# Mutating a minibinder against a Bacillaceae sigma factor

The target was an RNA polymerase sigma factor from Bacillaceae, one of the proteins that direct bacterial RNA polymerase to promoters. The binding site lay mostly on its helices, where aromatic and aliphatic side chains sat among charged ones.

The target sequence, possibly one domain of the full protein: MGNHKERLILEWYEQYGTELFRFVWIMLGTKEGCDDIVHDTFLKAWSAIDRFEEKSSVKTWLFAIAKHKVLDEIRRQKRRRIFLRRLAESYIPSGLDVQKIVELKEEAKELMKQIQELKPNYRIVIILSKVEECTSKEIAEILGWSEAKVRKTLSRAIQMLKKEKWMKGGDGIERSI

The starting binder, 71 residues in three helices: SARARARRRWRLNARYFRRALRRMPPDDSEERLRRAMRAAVREIREDGPPGPYDREDFIDEALREIRDAVR

Modelled complex:
């Protein structure tokens, strides 16, 4: 049993590791820490493999796990940023790193910045649809949404990126989470 | 392509991961897997081919796919 589970995890690591790493990197805006999140995804898959019901593909199951982990990391980074900002207001300036976009071409830097300004759920949908080429059905499974909500959210995310001046859409902010 | 290079790098990661597991005592625990993954990454960084630009090219290509789909 342990050899079978190890063999499956190794196969999936090899097969899906690249796509998961890409998803996590674009979600976070930096390659730093992405390996850890991808590895934590496979560790969670290991602990949950006996309960995997195969109602979805292995790919959508792994992406659902990774999505949870990357959202947790985004929340953790947001809390750290608030804490560091509070320290700077108190007595100790720390040189805040708001975001690291590591060594991308200028065009890619600008697009990555625009993507980071999207609420996480808009970000997830556009990456899974356009980079990972997931169907609306697969994305719905990953997010626990209806396919109609996926299509609506994707359309909205595309509109936000097209406008170039998207930053002040209060309606979009509340509904993306 | 950058996608093919990234996939080849990830296959190397998996080979090192498998090797690290075989060096450890048999144990059906999450900590064993965690240690093996960390060891694989460390060994590749020390002994494997350098390839940070491969990973950056990979992301640049993916970002262009989003831009093209939006345009």
């Amino acid at each position: 049993m342990g050899n079978h589970k190890e063999r499956l995890i190794l196969e999936w690591y090899e097969q899906y590791g690249t796509e998961l790493f890409r998803f996590v990197w674009i979600m976070l805006g930096t390659k730093e820490g992405c390996d850890d999140i991808v590895h934590d995804t496979f560790l969670k898959a290991w602990s949950a493999i006996d309960r995997f019901e195969e109602k979805s593909s292995v790919k959508t199951w792994l992406f659902a796990i990774a999505k949870h982990k990357v959202l947790d990391e985004i929340r953790r980074q947001k809390r750290r940023r608030i804490f560091l900002r509070r320290l700077a207001e108190s007595y100790i300036p720390s040189g805040l790193d708001v975001q690291k976009i590591v060594e991308l071409k200028e065009e890619a830097k600008e697009l990555m910045k625009q993507i980071q300004e999207l609420k996480p759920n808009y970000r997830i949908v556009i990456i899974l649809s356009k980079v990972e080429e997931c169907t609306s059905k697969e994305i719905a499974e990953i997010l626990g949404w209806s396919e109609a909500k996926v299509r609506k959210t994707l359309s909205r995310a595309i509109q936000m990126l097209k406008k170039e001046k998207w930053m002040k859409g209060g309606d979009g902010i509340e509904r993306s989470i | 392509s950058a996608r093919a290079r990234a996939r080849r790098r990830w296959r190397l990661n998996a080979r090192y991961f498998r090797r690290a597991l075989r060096r450890m005592p048999p144990d059906d625990s999450e900590e064993r897997l965690r240690r093996a993954m960390r060891a694989a990454v460390r060994e590749i960084r020390e002994d494997g081919p350098p390839g940070p630009y491969d990973r950056e090219d990979f992301i640049d290509e993916a970002l262009r796919e989003i831009r093209d789909a939006v345009r």

Helix 1 of the binder lay along target L10, Y13 and E14, and helix 2 covered target H39, L43 and W46. Helix 3 ran from target R22 and W25 across a hydrophobic stretch including L111, M112 and I115.

Every structure and binding outcome here came from computation, not experiment. Each mutant was built from, and compared with, the best design so far, called the reference.

## R7H and M37Q

The R7H/M37Q mutant was predicted to engage the target less strongly than the starting design, which remained the reference. In binder helix 1, H7 lost the salt bridge that R7 had made with target E19. In helix 2, M37 had rested against target Y13, H39 and L43, whereas the more polar glutamine kept only H39. Either loss could have been responsible.

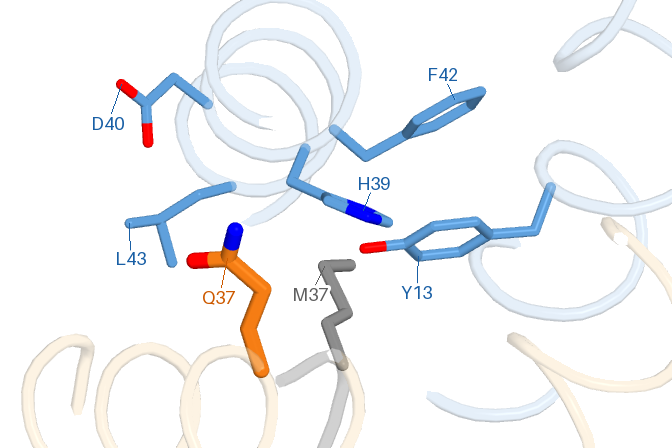
M37Q near target Y13, H39 and L43, with the old side chain in gray, the new one in orange and target residues in blue. The close-ups each come from a single predicted structure, whose polar contacts are dashed; the discussion ignores those that don't recur across predictions.

## M37E and V41Q

The predicted consequence of M37E with V41Q was a large loss of binding. The mutant could not be placed reliably on the target, so its contacts were unknown. Binder V41, also in helix 2, had only grazed target D35 and H39. A plausible culprit was the charge introduced at position 37, in a largely nonpolar spot, although the two mutations were not separated.

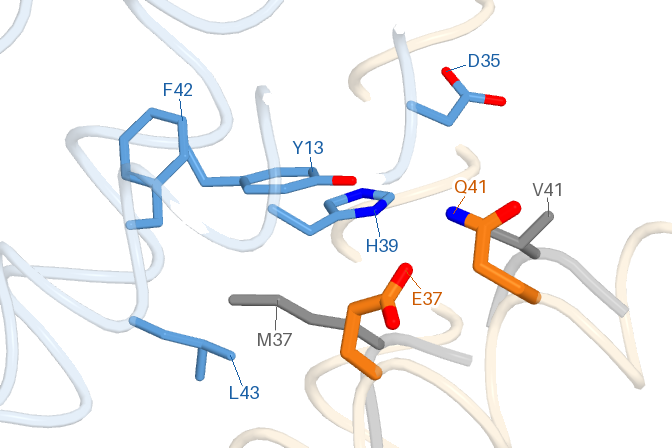
M37E and V41Q with target Y13, D35, H39, F42 and L43.

## I44V and F58N

Introducing I44V and F58N gave much tighter predicted binding, and this mutant became the reference. Neither residue at binder position 44 made steady contact with the target. In helix 3, F58 had leaned on target T18 and R22, while N58 hydrogen-bonded to R22. Binder D60 also gained a hydrogen bond to the backbone of target K105. A small polar partner may have suited the arginine better than a bulky ring, though I44V could have helped from within helix 2.

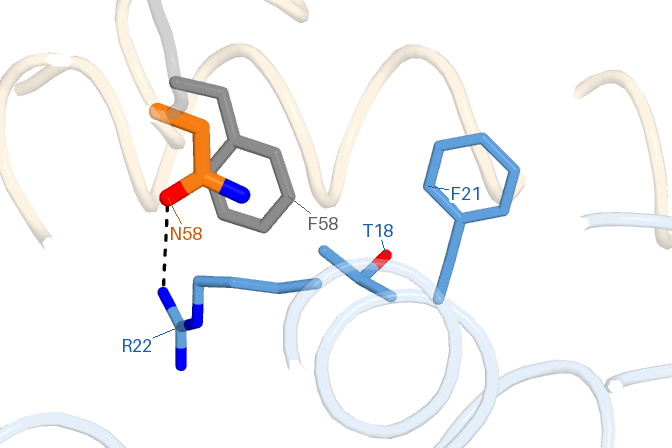
F58N beside target T18, F21 and R22.

## R11K and L21T

The R11K/L21T mutant was modelled to bind far less strongly than the reference. No dependable complex emerged. Both positions lay in binder helix 1, where R11 had contacted target E14, and L21 target E6 and L10. Threonine is shorter, more polar and less comfortable in a helix than leucine, which might explain the loss, but the lysine could not be cleared of blame.

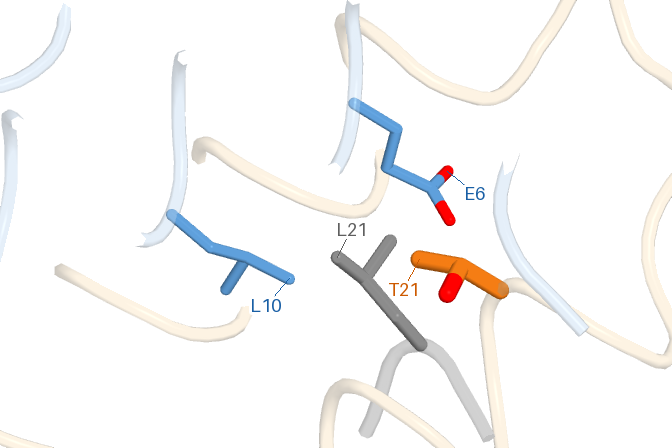
L21T, laid onto the earlier design's pose, near target E6 and L10.

## R7S and L63I

For R7S with L63I, the computed result was a loss of affinity. Binder position 7 only brushed the target before and after. In helix 3, I63 kept the leucine's contacts with target A108 and M112 and added L111. Elsewhere, however, binder W10 lost its hydrogen bond to the backbone of target Y13 and its contact with E14, and binder E56 left target W25. Those losses may have outweighed the local gain.

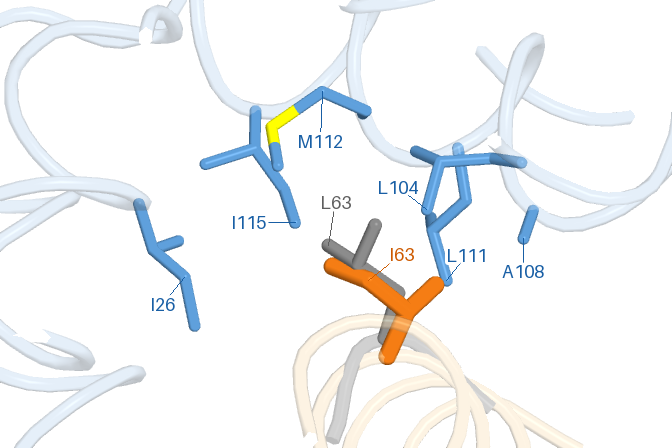
L63I among target A108, L111, M112 and their neighbours.

## D28Q and L33S

With D28Q and L33S, predicted binding became much looser. Binder D28, in the loop between the first two helices, had hydrogen-bonded to target N3 and rested on W46, while glutamine found no steady partner. In helix 2, L33 had covered target L43 and W46, but the small, polar serine scarcely reached L43. Uncovering this hydrophobic patch probably cost more than new contacts along helix 1 could repay.

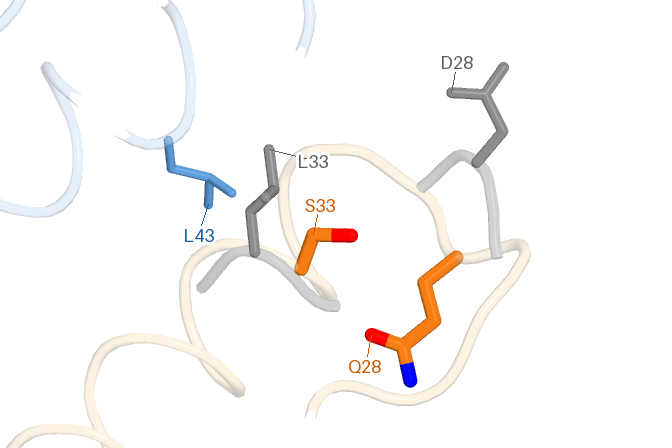
L33S and D28Q with target L43, the old binder laid onto the new pose.

## R18A

The R18A mutant was predicted to engage the target more strongly than the reference, and replaced it. Alanine kept this helix 1 position in contact with target L10 but gave up a salt bridge to target E14. Farther away, binder R55 gained a salt bridge with target D35, and binder D60 settled against target A108. Alanine favors helices and has no flexible side chain to immobilize, which may have been worth more than the lost charge pair.

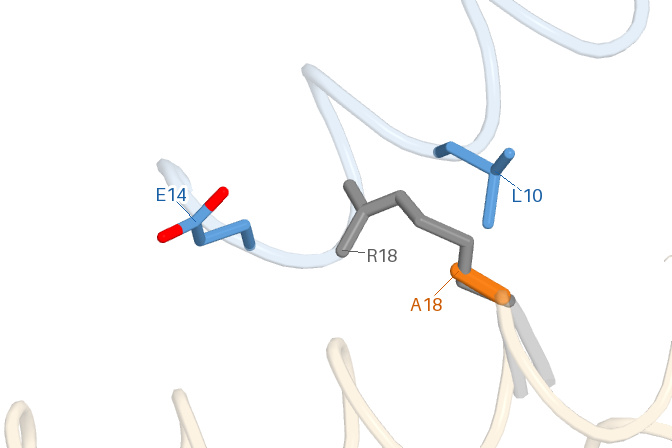
R18A next to target L10 and E14.

## V41A and E56L

The modelled effect of V41A with E56L was a loss of binding. Shortening binder V41 removed its contact with target D35. In helix 3, L56 still lay against target W25 and also reached E103, but it could not replace the glutamate's salt bridge to target K31. Binder D60 and R67 lost packing too, suggesting a less snug helix 3.

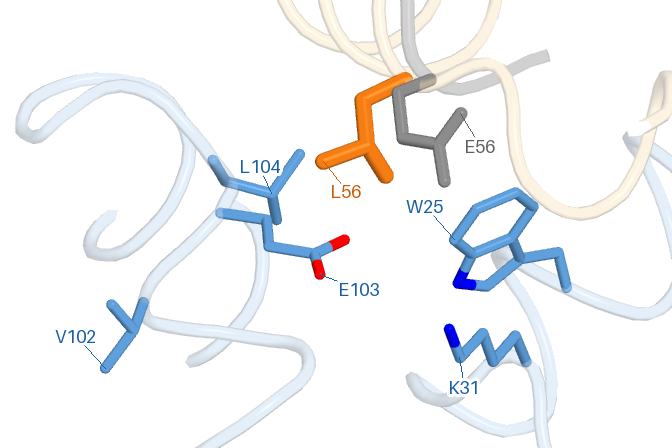
E56L with target W25, K31 and E103.

## R7M and I59W

Adding R7M and I59W led to much looser binding in the prediction. Binder position 7 again only skimmed target T18. In helix 3, I59 had nestled among target R22, W25, I26 and L104. Tryptophan kept W25 and L104 but traded the others for K31, while binder R55 lost its hold on target F21 and D35. The ring was probably too large for this recess, although it was never tried alone.

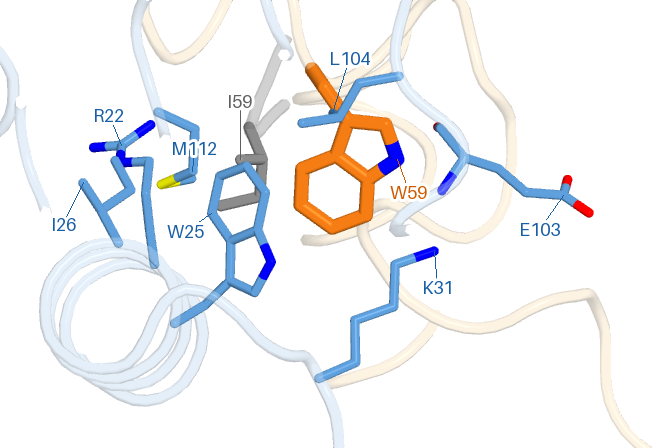
I59W among target R22, W25, I26, K31 and L104.

## L21I and D28R

The L21I/D28R mutant was expected to bind far less strongly than the reference. Its position on the target was too uncertain to read. Isoleucine changed the branching of the binder residue that had met target E6 and L10, while arginine reversed the charge of the loop residue beside target N3 and W46. Either could have spoiled the fit.

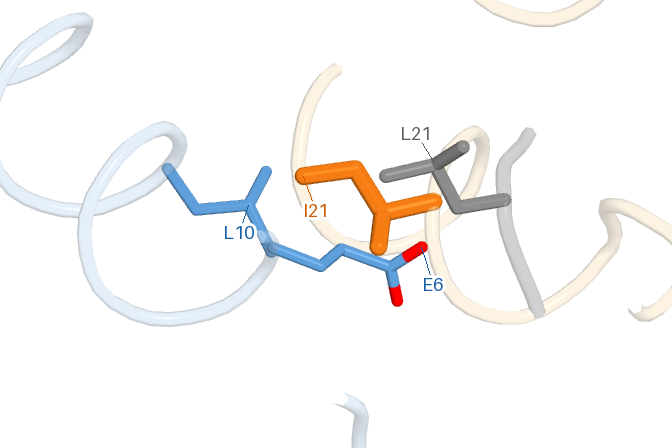
L21I, overlaid on the earlier design's pose, beside target E6 and L10.

## E65L

On its own, E65L brought a predicted loss of affinity. Both side chains at this helix 3 position made only glancing contact with target K130 and V131. Nearby, binder I66 gained packing against target L111 and I126, while binder D60 and R67 lost theirs against target A108 and L111, respectively. These mixed changes did not clearly explain the result.

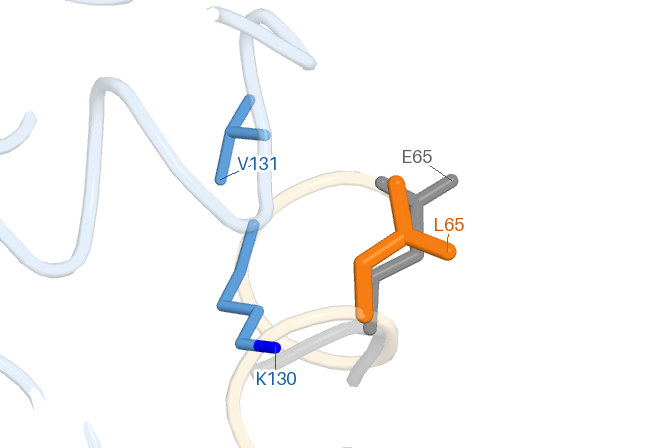
E65L near target K130 and V131.

## L33M

When L33M was introduced, predicted binding held about steady, and the reference kept its leucine. Both residues reached from helix 2 to target I9 and W46. The position seemed to accept another hydrophobic side chain of similar size, in contrast to the small, polar serine of the earlier double mutant.

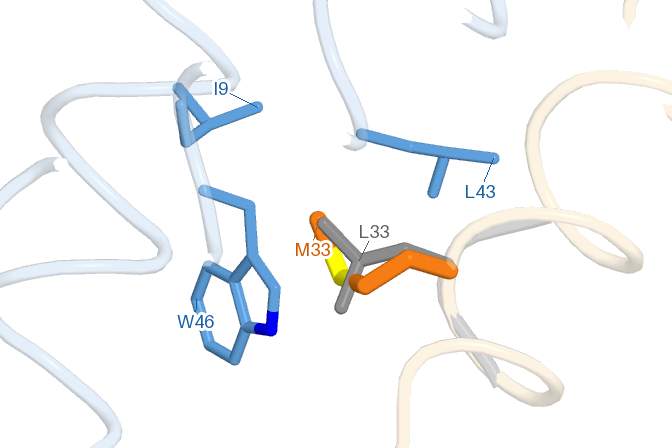
L33M with target I9, L43 and W46.

## F17Y and R38M

The F17Y/R38M mutant was computed to engage the target far less strongly than the reference. It yielded no trustworthy bound structure. Binder F17, in helix 1, had sat against target I9, L10 and Y13, whereas R38, in helix 2, had hardly touched target D36 and H39. Burying a hydroxyl in a hydrophobic cluster may have been costly, as may removing a positive charge near an aspartate.

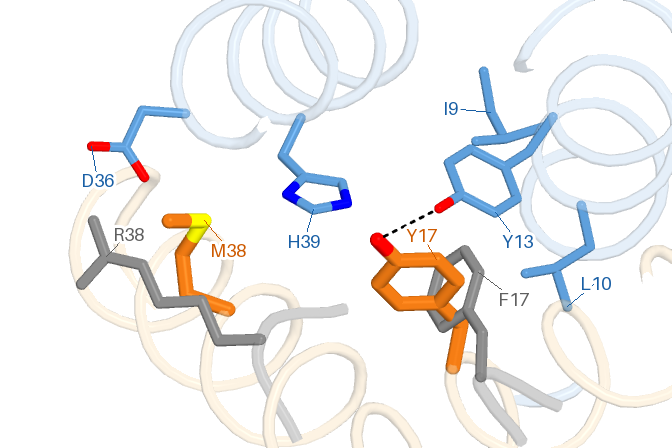
F17Y and R38M with target I9, L10, Y13, D36 and H39.

## D28E and R34Q

The outcome predicted for D28E with R34Q was a large loss of binding. Again, the complex could not be modelled with confidence. Glutamine lacked the charge for the salt bridge between binder R34, in helix 2, and target D40. Glutamate preserved the charge at position 28 but may have been too long to fit beside target N3 and W46.

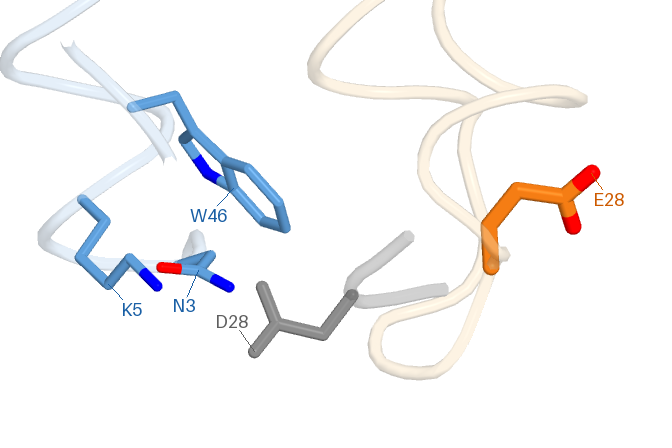
D28E, placed on the earlier design's pose, near target N3, K5 and W46.

## E30K and P49L

Introducing E30K and P49L tightened predicted binding, and both were carried forward. In helix 2, K30 kept the contact with target L43 but not W46, while loop position 49 had no steady target contact either way. The gains lay elsewhere: binder N13 hydrogen-bonded to target Y13, and binder Y53 took over from R55 against target F21 and D35. Removing the proline might have let the loop rearrange, but neither mutation was tested alone.

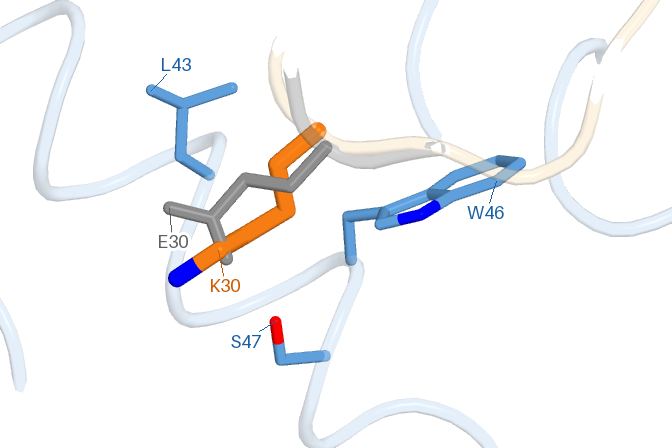
E30K beside target L43, W46 and S47.

## W10H and A18L

The W10H/A18L mutant was predicted to hold the target far less strongly than the new reference. Binder W10, in helix 1, had spread over target Y13, E14, G17, T18 and V38 and hydrogen-bonded to the Y13 backbone. Histidine bonded to T18 instead and no longer covered E14 or V38. Binder L18 touched target L10 just as alanine had. The smaller ring was a likely cause, though renewed bulk at position 18 may also have hurt.

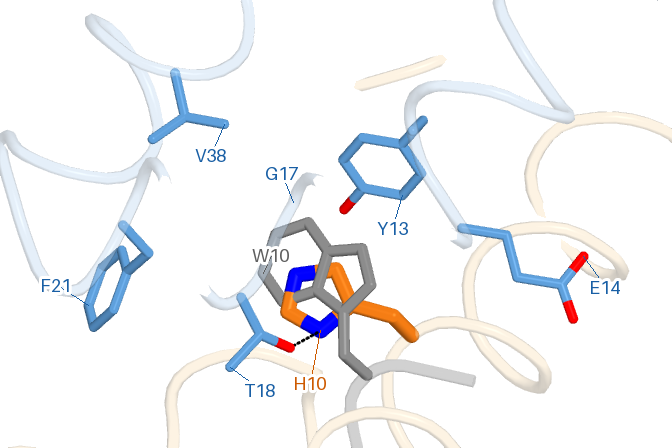
W10H among target Y13, E14, G17, T18 and V38.

## D68Y

D68Y made essentially no difference to computed binding and was not kept. Neither side chain at this helix 3 position had a lasting target contact, so the added ring apparently had nothing to work with.

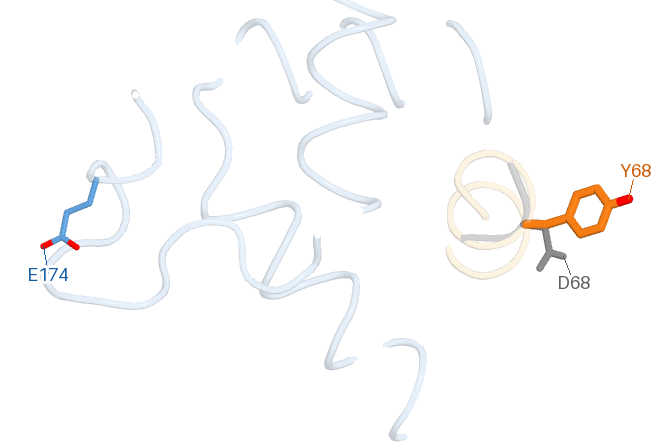
D68Y shown with target E174.

## K30P

With K30P, predicted binding stayed about level, and the reference was unchanged. Binder K30 had rested on target L43, whereas proline only brushed L43, W46 and S47. Proline is often tolerated near the start of a helix, as here in helix 2. The result suggested that the lysine itself contributed little.

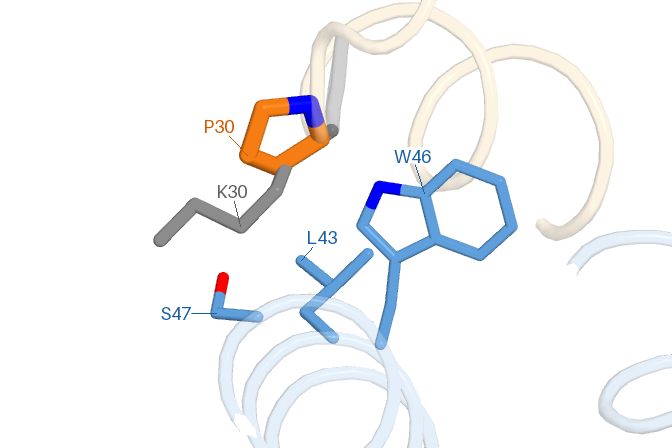
K30P next to target L43, W46 and S47.

## The final design

The best design overall was the reference established by E30K and P49L, which also carried I44V, F58N and R18A. It was predicted to bind far better than the start, with a confidently modelled interface.

Its sequence: SARARARRRWRLNARYFARALRRMPPDDSKERLRRAMRAAVREVREDGLPGPYDREDNIDEALREIRDAVR

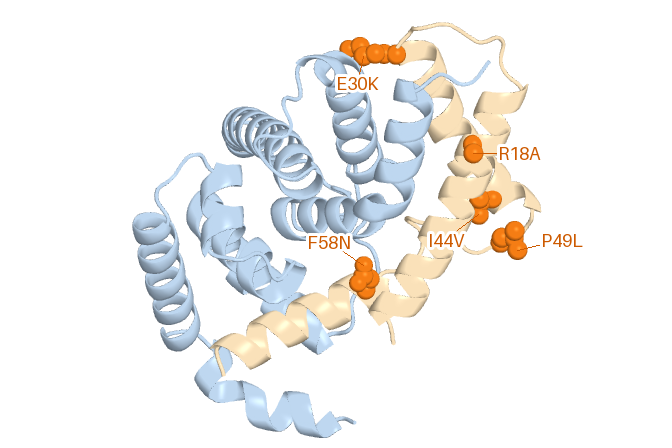
The whole final complex, with the target in pale blue, the binder in pale orange and side chains that differ from the start as orange spheres.

## What this target wants from a binder

On binder helix 1, the predictions favored large hydrophobic side chains: W10 over target Y13 and G17, F17 against target L10 and Y13, and L21 against target E6 and L10. At position 18, a small alanine did better than a salt-bridging arginine, the only gain traced to a single mutation.

In the following loop and helix 2, they favored a short, acidic D28, leucine or methionine at 33 against target W46, a positive R34 facing target D40, and a nonpolar M37 against target Y13, H39 and L43. On helix 3, the favored design offered polar N58 to target R22, fitted a medium-sized I59 beside target W25, and laid L63, I66 and V70 along the hydrophobic stretch. Most of these preferences came from paired mutations, and those for I66 and V70 from contacts alone.

The predictions argued against shrinking binder W10, putting polar groups at 17, 21, 33 or 37, replacing D28, enlarging I59, or swapping the glutamates at 56 and 65 for leucine. Binder positions 30 and 68 looked more forgiving. Overall, they favored hydrophobic side chains sized to fit the target's nonpolar patches, bordered by polar and charged partners.